# Fitting a minibinder to a carboxymuconolactone decarboxylase family protein

How do you grip a surface that is both greasy and charged? On this carboxymuconolactone decarboxylase family protein from Actinomycetes, aromatic rings, leucines and a methionine lie among acids and basic side chains. A binder has to cover the former without stranding the latter away from water.

We start from a 69-residue minibinder, and each round alters the incumbent, the best design so far. All structures and binding outcomes here are computed predictions, not measurements.

Target: MPSRHDPEGSPGPAADALPDAGPRLSPLLEGRDERQVRALEPWGGERAANVFATLVRHTDLFEVWSPFAYKLLMDSALTPRLRELVILRVSWRIASSYEWGHHVRLARRAGLADGEIEALATPDPKLDSAFERTLVAATDELLADDEISAATWSGIGPELTSEQRVELVFLVGGYRMLASALRTLGVAAERPLPPLGHSSVPADSM

Starting binder: MIKEIEYEGKTYYADLKKVDDHYKVKLFRYDKNGEKLSLSPLLDIPDKELKERILKIIKGTYFFNDFDD

In silico complex, binder last:
Amino acid sequence: MPSRHDPEGSPGPAADALPDAGPRLSPLLEGRDERQVRALEPWGGERAANVFATLVRHTDLFEVWSPFAYKLLMDSALTPRLRELVILRVSWRIASSYEWGHHVRLARRAGLADGEIEALATPDPKLDSAFERTLVAATDELLADDEISAATWSGIGPELTSEQRVELVFLVGGYRMLASALRTLGVAAERPLPPLGHSSVPADSM
Amino acid sequence: MIKEIEYEGKTYYADLKKVDDHYKVKLFRYDKNGEKLSLSPLLDIPDKELKERILKIIKGTYFFNDFDD
């Protein structure tokens, strides 16, 4: 059977969401019922980002998804640096400009330098840490093959606890699923954000 | 019981209710206008991990709640 991943077919700008079309499902910014108001409280309430304001339109699903997302994003067993490294890599590989743009800021707070952020948007990121390069490989393999290879697993397993290893897999899958929703529903950025692969907002967009 | 937590010049609050060897926790803060901003769902945190987990969450919430001040 043919491989699901073409090594030469890395995702890139051509796979970006269709800009300019506006959202297919608009964020719920006004007229929220009491349940929706409560469901958005962990995510900034009235200031909730468009991803949450959009997904809350299906309140039943949002209410069960939200604790899962919160654990992966806010209360993760992974360190903030490793979490953001993985999320940025997923964002690049799936071409989610929304995830990329929002997570550049968090990545900086987690200690990623601009050069490291931009390196994650290349086929072979030149990160100084051998473990972090292996983590990128694990992320790429999960996205391409739906499984971390035995060789890559040997390099990451001893460095992470059992909980962290489970969270790594769910973080990659969770952000893959979220990227599909963002791109399919056309969720737009709330403000200028660093474009896919970039660490800063272009000066001419301010 | 409400506990105040200072982090990077901002005051955060943890509303705690002890249940057996865990705490039920709601995290929040106030914006510049005095409006309450919720920072978490209802969390269930073991006693031994309470301080460490709350601080980690506070660090993580900057993404969506730093627009006001």
């Amino acid at each position: 059977m043919p491989s699901r991943h073409d090594p030469e077919g890395s995702p890139g700008p051509a796979a970006d969401a269709l800009p300019d079309a506006g959202p297919r499902l608009s964020p719920l910014l006004e007229g929220r019922d009491e349940r929706q108001v409560r469901a958005l409280e962990p995510w900034g309430g009235e200031r909730a980002a468009n991803v949450f304001a959009t997904l809350v339109r299906h309140t039943d699903l949002f209410e069960v998804w939200s604790p899962f997302a919160y654990k992966l994003l806010m209360d993760s067993a992974l360190t903030p640096r490793l979490r953001e490294l993985v999320i940025l890599r997923v964002s690049w590989r799936i071409a989610s400009s929304y995830e990329w743009g929002h997570h550049v800021r968090l990545a900086r707070r987690a200690g990623l330098a601009d050069g490291e952020i931009e390196a994650l948007a290349t086929p072979d990121p030149k990160l100084d840490s051998a473990f972090e390069r292996t983590l990128v490989a694990a992320t790429d393999e999960l996205l391409a093959d739906d499984e971390i290879s035995a060789a890559t697993w040997s390099g990451i397993g001893p460095e992470l606890t059992s909980e962290q290893r489970v969270e790594l897999v769910f973080l990659v899958g969770g952000y893959r699923m979220l990227a599909s929703a963002l791109r399919t529903l056309g969720v737009a950025a709330e403000r200028p954000l660093p474009p896919l692969g970039h660490s800063s907002v272009p000066a001419d967009s301010m | 019981m409400i506990k105040e937590i200072e982090y990077e010049g901002k005051t955060y609050y943890a509303d705690l209710k002890k249940v057996d060897d865990h705490y039920k926790v709601k995290l929040f803060r106030y914006d510049k206008n005095g409006e309450k901003l919720s920072l978490s769902p209802l969390l269930d945190i073991p006693d031994k991990e309470l301080k460490e987990r709350i601080l980690k969450i506070i660090k993580g919430t900057y993404f969506f709640n730093d627009f006001d001040d």

## Round 1: Tyr7His

Tyr7His is predicted to bind about as tightly as the incumbent. Neither ring at this first-strand position touches the target steadily. A salt bridge appears between binder Glu8 and target Arg109, without evident benefit, and Tyr7 stays.

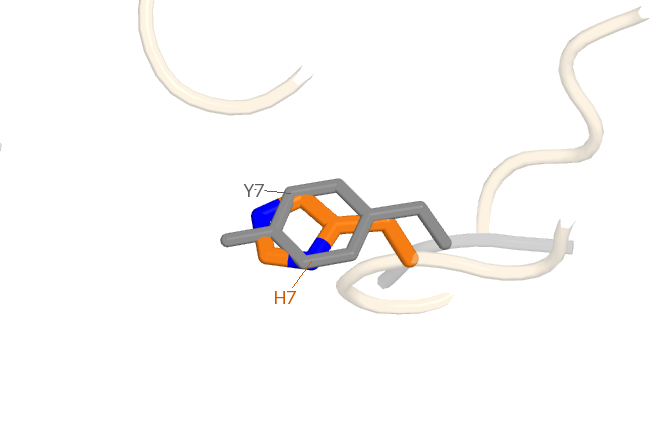
Tyr7His, with no target residue near enough to draw; close-ups show old side chains in gray, new ones in orange and target residues in blue. Only one of the repeated predictions is pictured each time, with dashes for its possible hydrogen bonds; only those that persist from model to model count as bonds in the text.

## Round 2: Leu37Ile

If Leu37Ile is applied, predicted binding stays flat. In the fourth strand, leucine grazes target Arg47, and isoleucine grazes Gly44 as well, while binder Phe64 loses contact with target Trp43. Such a marginal position probably cares little about branching. Leu37 stays.

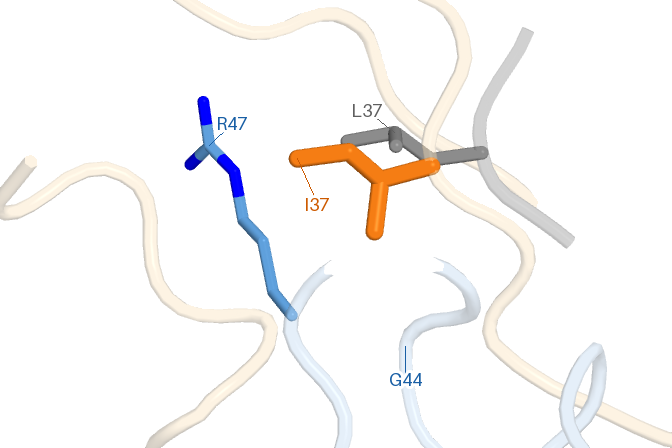
Leu37Ile beside target Gly44 and Arg47.

## Round 3: Phe63His

Phe63His seems neutral for modelled binding. Phenylalanine in the binder's helix rests against target His102 and Leu106, whereas histidine only brushes Arg105 and Leu106. That packing appears dispensable, though Phe63 remains.

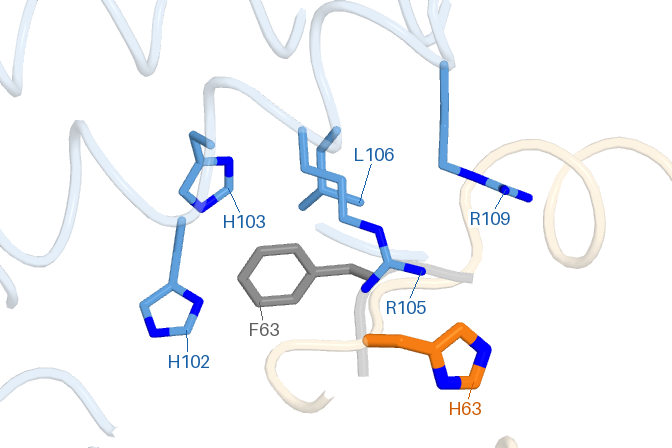
Phe63His with target His102, Arg105, Leu106 and Arg109.

## Round 4: Ser38Ile

With Ser38Ile, the binder is predicted to hold more tightly. Both residues lie against target Glu41 from the fourth strand, so the partner is unchanged. Isoleucine may cover more of the glutamate's hydrocarbon stem, and its branched shape suits a strand. It joins the incumbent.

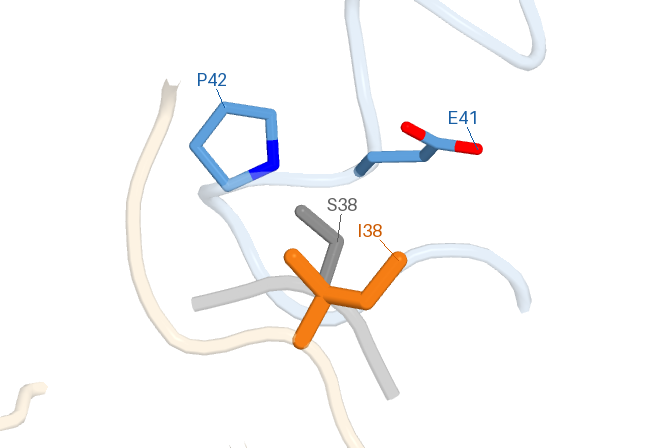
Ser38Ile beside target Glu41 and Pro42.

## Round 5: Gly60Asn and Asp66Glu

Apply Gly60Asn and Asp66Glu together, and predicted binding goes up. The helical glycine barely reaches the target; asparagine packs against target Met74 and hydrogen-bonds to its backbone and to Arg83. In the following loop, aspartate only skims target Arg191, while the longer glutamate forms salt bridges with Arg191 and Arg105, also leaning on the latter. Either substitution could explain the gain, and both carry forward.

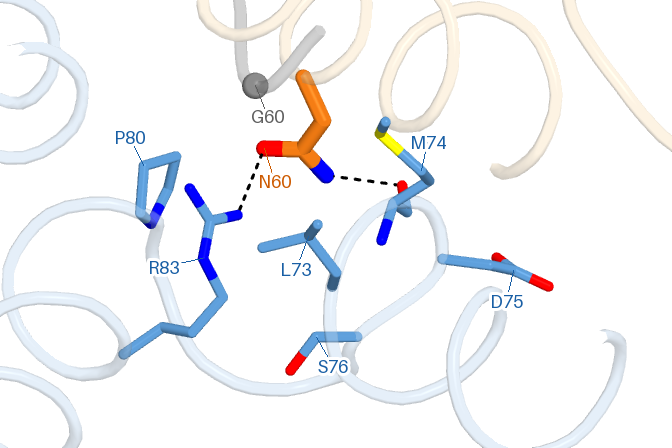
Gly60Asn among target Leu73, Met74 and Arg83.

## Round 6: Phe64Tyr

Phe64Tyr looks neutral in the prediction. The helical ring keeps target Leu73, Met74 and Leu106, but loses Trp43 and a backbone hydrogen bond to Arg105. This greasy patch seems to tolerate a hydroxyl without rewarding it, so Phe64 stays.

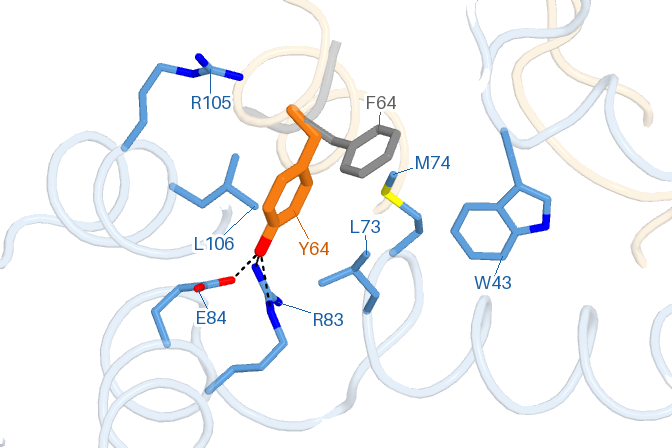
Phe64Tyr with target Trp43, Leu73, Met74 and Leu106.

## Round 7: Pro41His

The Pro41His variant is predicted to bind more loosely. The loop proline nestles against target Pro42 and Tyr70; histidine meets Val37 instead, with the binder in a different pose. Proline's compact, rigid ring probably helps seat this loop, and it is retained.

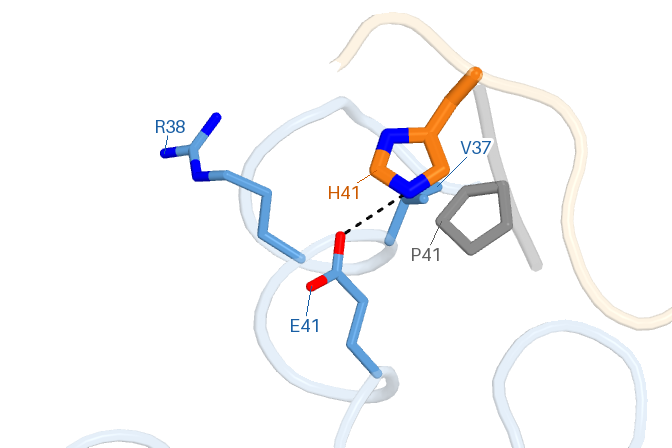
Pro41His near target Val37, Arg38 and Glu41, with the old binder laid onto the new pose.

## Round 8: Lys26Arg

With Lys26Arg, expected binding holds level. The third-strand lysine, salt-bridged to target Glu41 in the starting design, hardly touches it in the incumbent, and arginine finds no steady partner. There seems little to lose here, and Lys26 stays.

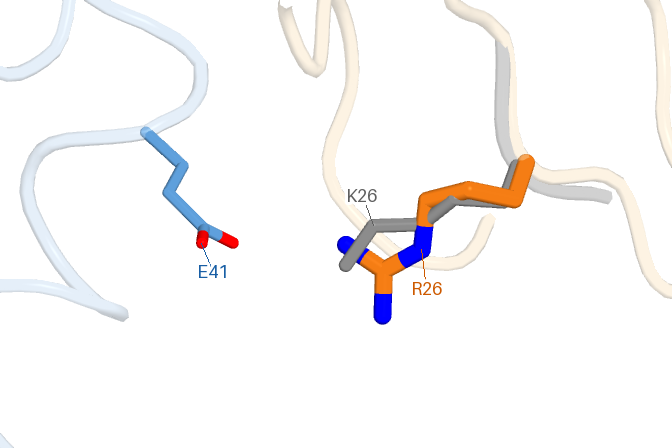
Lys26Arg near target Glu41.

## Round 9: Pro41Tyr

Pro41Tyr appears to hurt modelled binding badly. Proline's contacts with target Pro42 and Tyr70 vanish, tyrosine makes no steady replacements, and the pose changes. As with histidine, a larger aromatic ring seems unable to do proline's job. The substitution is dropped.

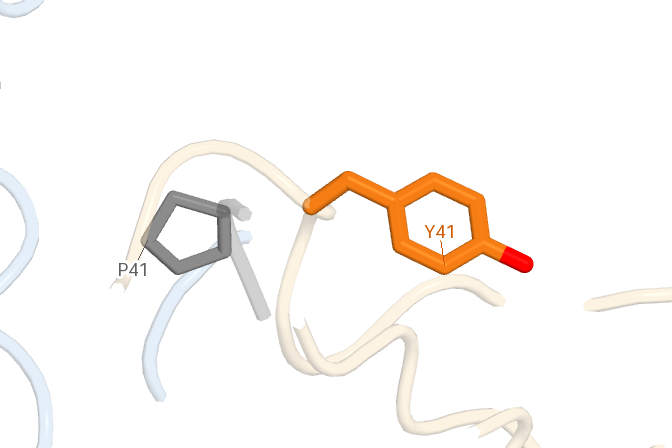
Pro41Tyr, with the old binder laid onto the new pose and no target residue close enough to draw.

## Round 10: Leu39Phe and Arg53Lys

Leu39Phe with Arg53Lys is predicted to bind far more loosely. Loop position 39 keeps its backbone hydrogen bond to target Tyr70. In the helix, lysine, like arginine, forms a salt bridge with target Asp75 close to the like-charged Lys71. Binder Leu43 loses its packing against Tyr70, but the contacts hardly explain so large a fall. Neither substitution is kept.

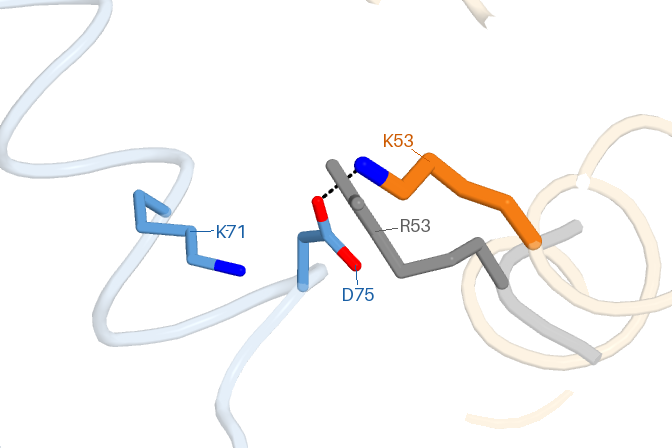
Arg53Lys from the paired substitution, with target Lys71 and Asp75.

## Round 11: Arg53Lys

If Arg53Lys is applied alone, predicted binding goes down. Again the bridge to target Asp75 survives while binder Leu43 leaves target Tyr70. Arginine's broad, delocalized charge may sit better beside target Lys71, and Arg53 stays. The steeper fall in round 10 suggests that Leu39Phe adds a cost, at least alongside lysine.

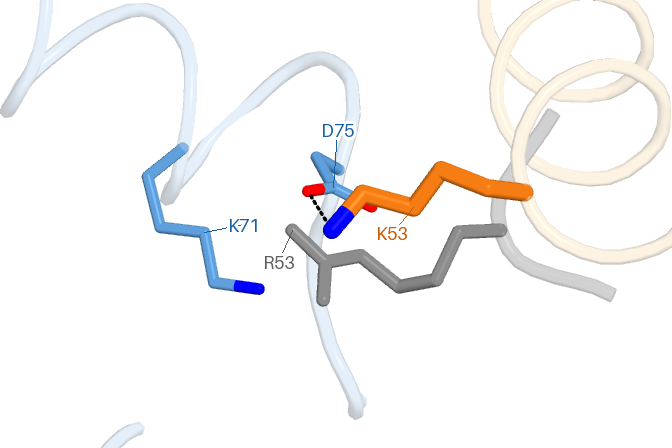
Arg53Lys alone, with target Lys71 and Asp75.

## Round 12: Ile57Pro, Asn60Lys and Phe63Tyr

Ile57Pro, Asn60Lys and Phe63Tyr together look very damaging to predicted binding. No reliable pose emerges, so new contacts cannot be read. In the incumbent, Ile57 covers target Tyr70 and Asp75, Asn60 bonds to Met74 and Arg83, and Phe63 touches Pro80 and Arg109. Proline could disrupt the helix and lysine could repel Arg83, but neither is isolated. All three are discarded.

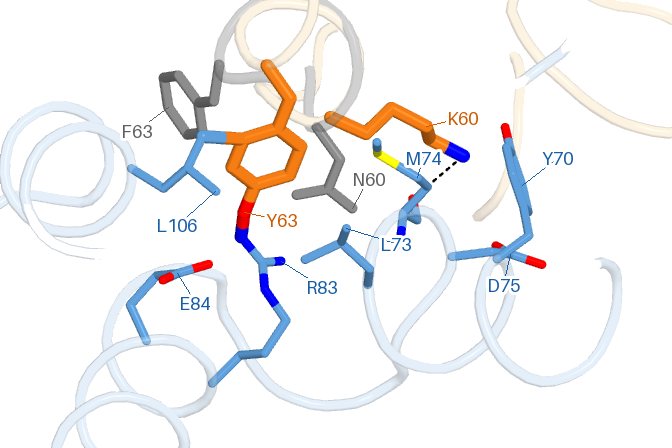
Phe63Tyr and Asn60Lys with target Met74, Arg83 and Leu106.

## Round 13: Ser40Phe and Asn60Ser

Ser40Phe with Asn60Ser is expected to bind much like the incumbent, although in another pose. Loop position 40 trades target Tyr70 for Glu41, Gly44 and Gly45. Ser60 still touches target Met74, but hydrogen-bonds to the Pro42 backbone in place of asparagine's partners. New contacts may offset lost ones, and the incumbent stands.

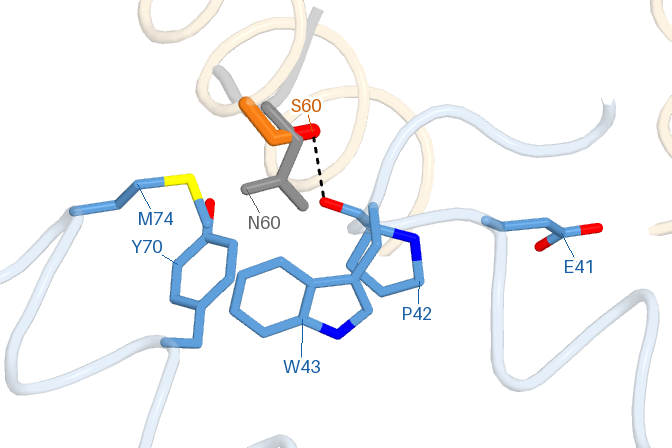
Asn60Ser with target Pro42, Trp43 and Met74, the old binder laid onto the new pose.

## Round 14: Phe63Tyr

Apply Phe63Tyr alone, and modelled binding stays flat. Tyrosine keeps the packing against target Arg109 and the backbone hydrogen bond to Arg105, losing the bond to Arg109 and contact with Pro80. Phe63 remains, and round 12's collapse more likely involves position 57 or 60.

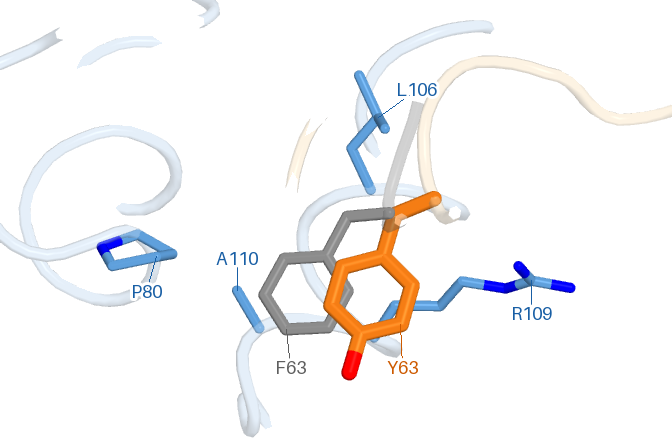
Phe63Tyr with target Pro80, Leu106 and Arg109.

## Round 15: Ile57Asn and Asn60Tyr

Ile57Asn with Asn60Tyr seems to weaken predicted binding sharply, leaving no trustworthy pose. Asparagine puts a polar group where isoleucine covers target Tyr70, and tyrosine may be too bulky for the niche by target Met74 and Arg83. Either could be responsible, and both are dropped.

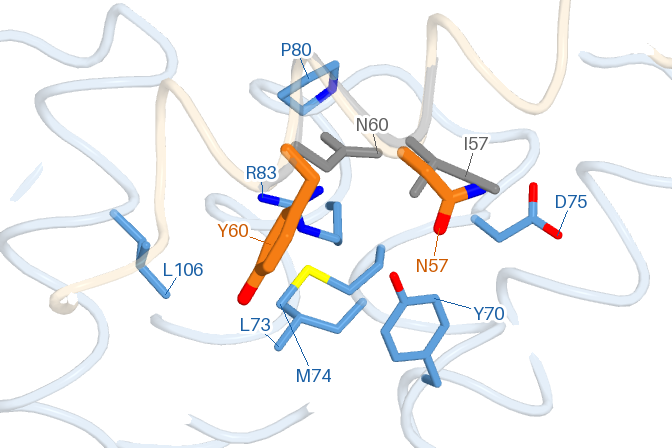
Asn60Tyr and Ile57Asn near target Tyr70, Met74 and Arg83, with the variant laid onto the earlier pose.

## Round 16: Asn65Phe

Asn65Phe is predicted to tighten binding. At the helix's end, asparagine has no steady partner, whereas phenylalanine lies against target Trp43 and Gly44 and makes a backbone hydrogen bond to Arg109. Binder Ile57 also gains target Met74. Covering more nonpolar surface plausibly explains the gain, and Phe65 enters the incumbent.

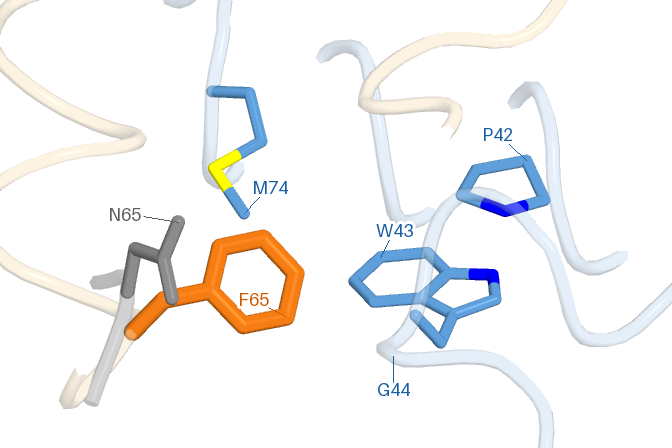
Asn65Phe with target Pro42, Trp43 and Gly44.

## Round 17: Phe63Asp

If Phe63Asp is applied, expected binding rises. Aspartate gives up target Pro80 and Ala110 but still packs against Arg109 and keeps backbone hydrogen bonds to Arg105 and Arg109. Binder Thr61 gains target Met74, and Glu66 regains its bridge to target Arg191. Aspartate forms no salt bridge here, but its charge may suit these arginines in a way that histidine and tyrosine do not. It carries forward.

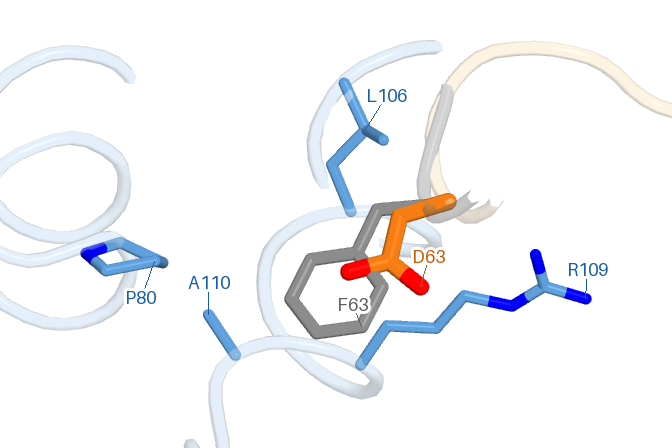
Phe63Asp with target Pro80, Arg109 and Ala110.

## Round 18: Asp20Gly, Thr61Val and Tyr62His

Asp20Gly, Thr61Val and Tyr62His together appear to help modelled binding. Loop position 20 has no steady target contact either way. In the helix, valine keeps threonine's contact with target Met74, perhaps suiting it better without the hydroxyl. Histidine only brushes target Arg109, losing Tyr62's backbone hydrogen bond. Binder Asp63 swaps its own backbone bond to Arg109 for a salt bridge, while Glu66 loses target Arg191. The credit cannot be divided, and all three are kept.

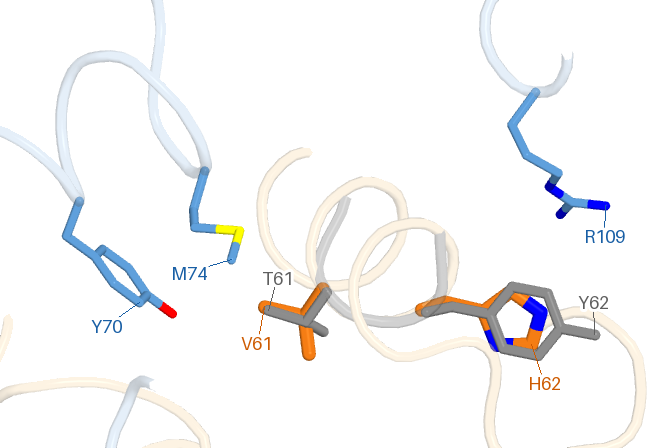
Thr61Val and Tyr62His with target Tyr70, Met74 and Arg109.

## What the target wants

The best design is round 18's, with a confidently modelled interface and far stronger predicted binding than the start. It carries Asp20Gly, Ser38Ile, Gly60Asn, Thr61Val, Tyr62His, Phe63Asp, Asn65Phe and Asp66Glu.

Final binder: MIKEIEYEGKTYYADLKKVGDHYKVKLFRYDKNGEKLILSPLLDIPDKELKERILKIIKNVHDFFEFDD

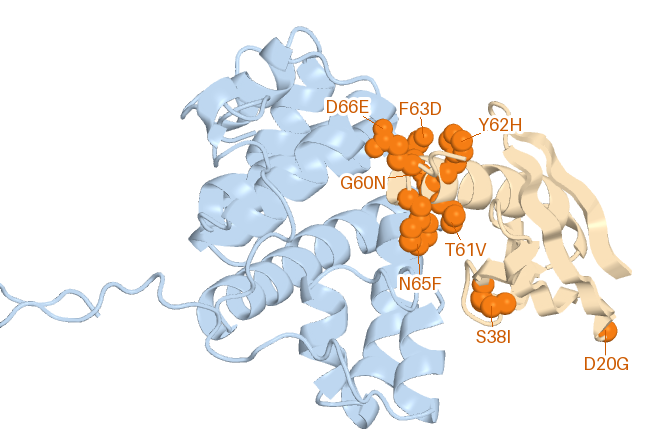
The final complex, with the target pale blue, the binder pale orange and side chains that differ from the start as orange spheres.

The predictions favor nonpolar cover for target Trp43, Tyr70 and Met74, supplied by binder Pro41, Leu43, Ile57, Val61, Phe64 and Phe65. Phe64 also reaches target Phe52, Leu73 and Leu106, and isoleucine at binder position 38 suits target Glu41.

Around that core, they favor matched polar partners: binder Arg53 for target Asp75, Asn60 for the target's Met74 backbone and Arg83, and acids at 63 and 66 for target Arg109 and Arg105. Positions 60, 61 and 66 improve only in combinations, so their individual worth is less certain.

The models argue against aromatic replacements for binder Pro41 and against lysine at 53, especially with phenylalanine at 39. They also disfavor pairing proline or asparagine at 57 with a large residue at 60. The conservative swaps tried at peripheral positions 7, 26 and 37 offer no predicted gain.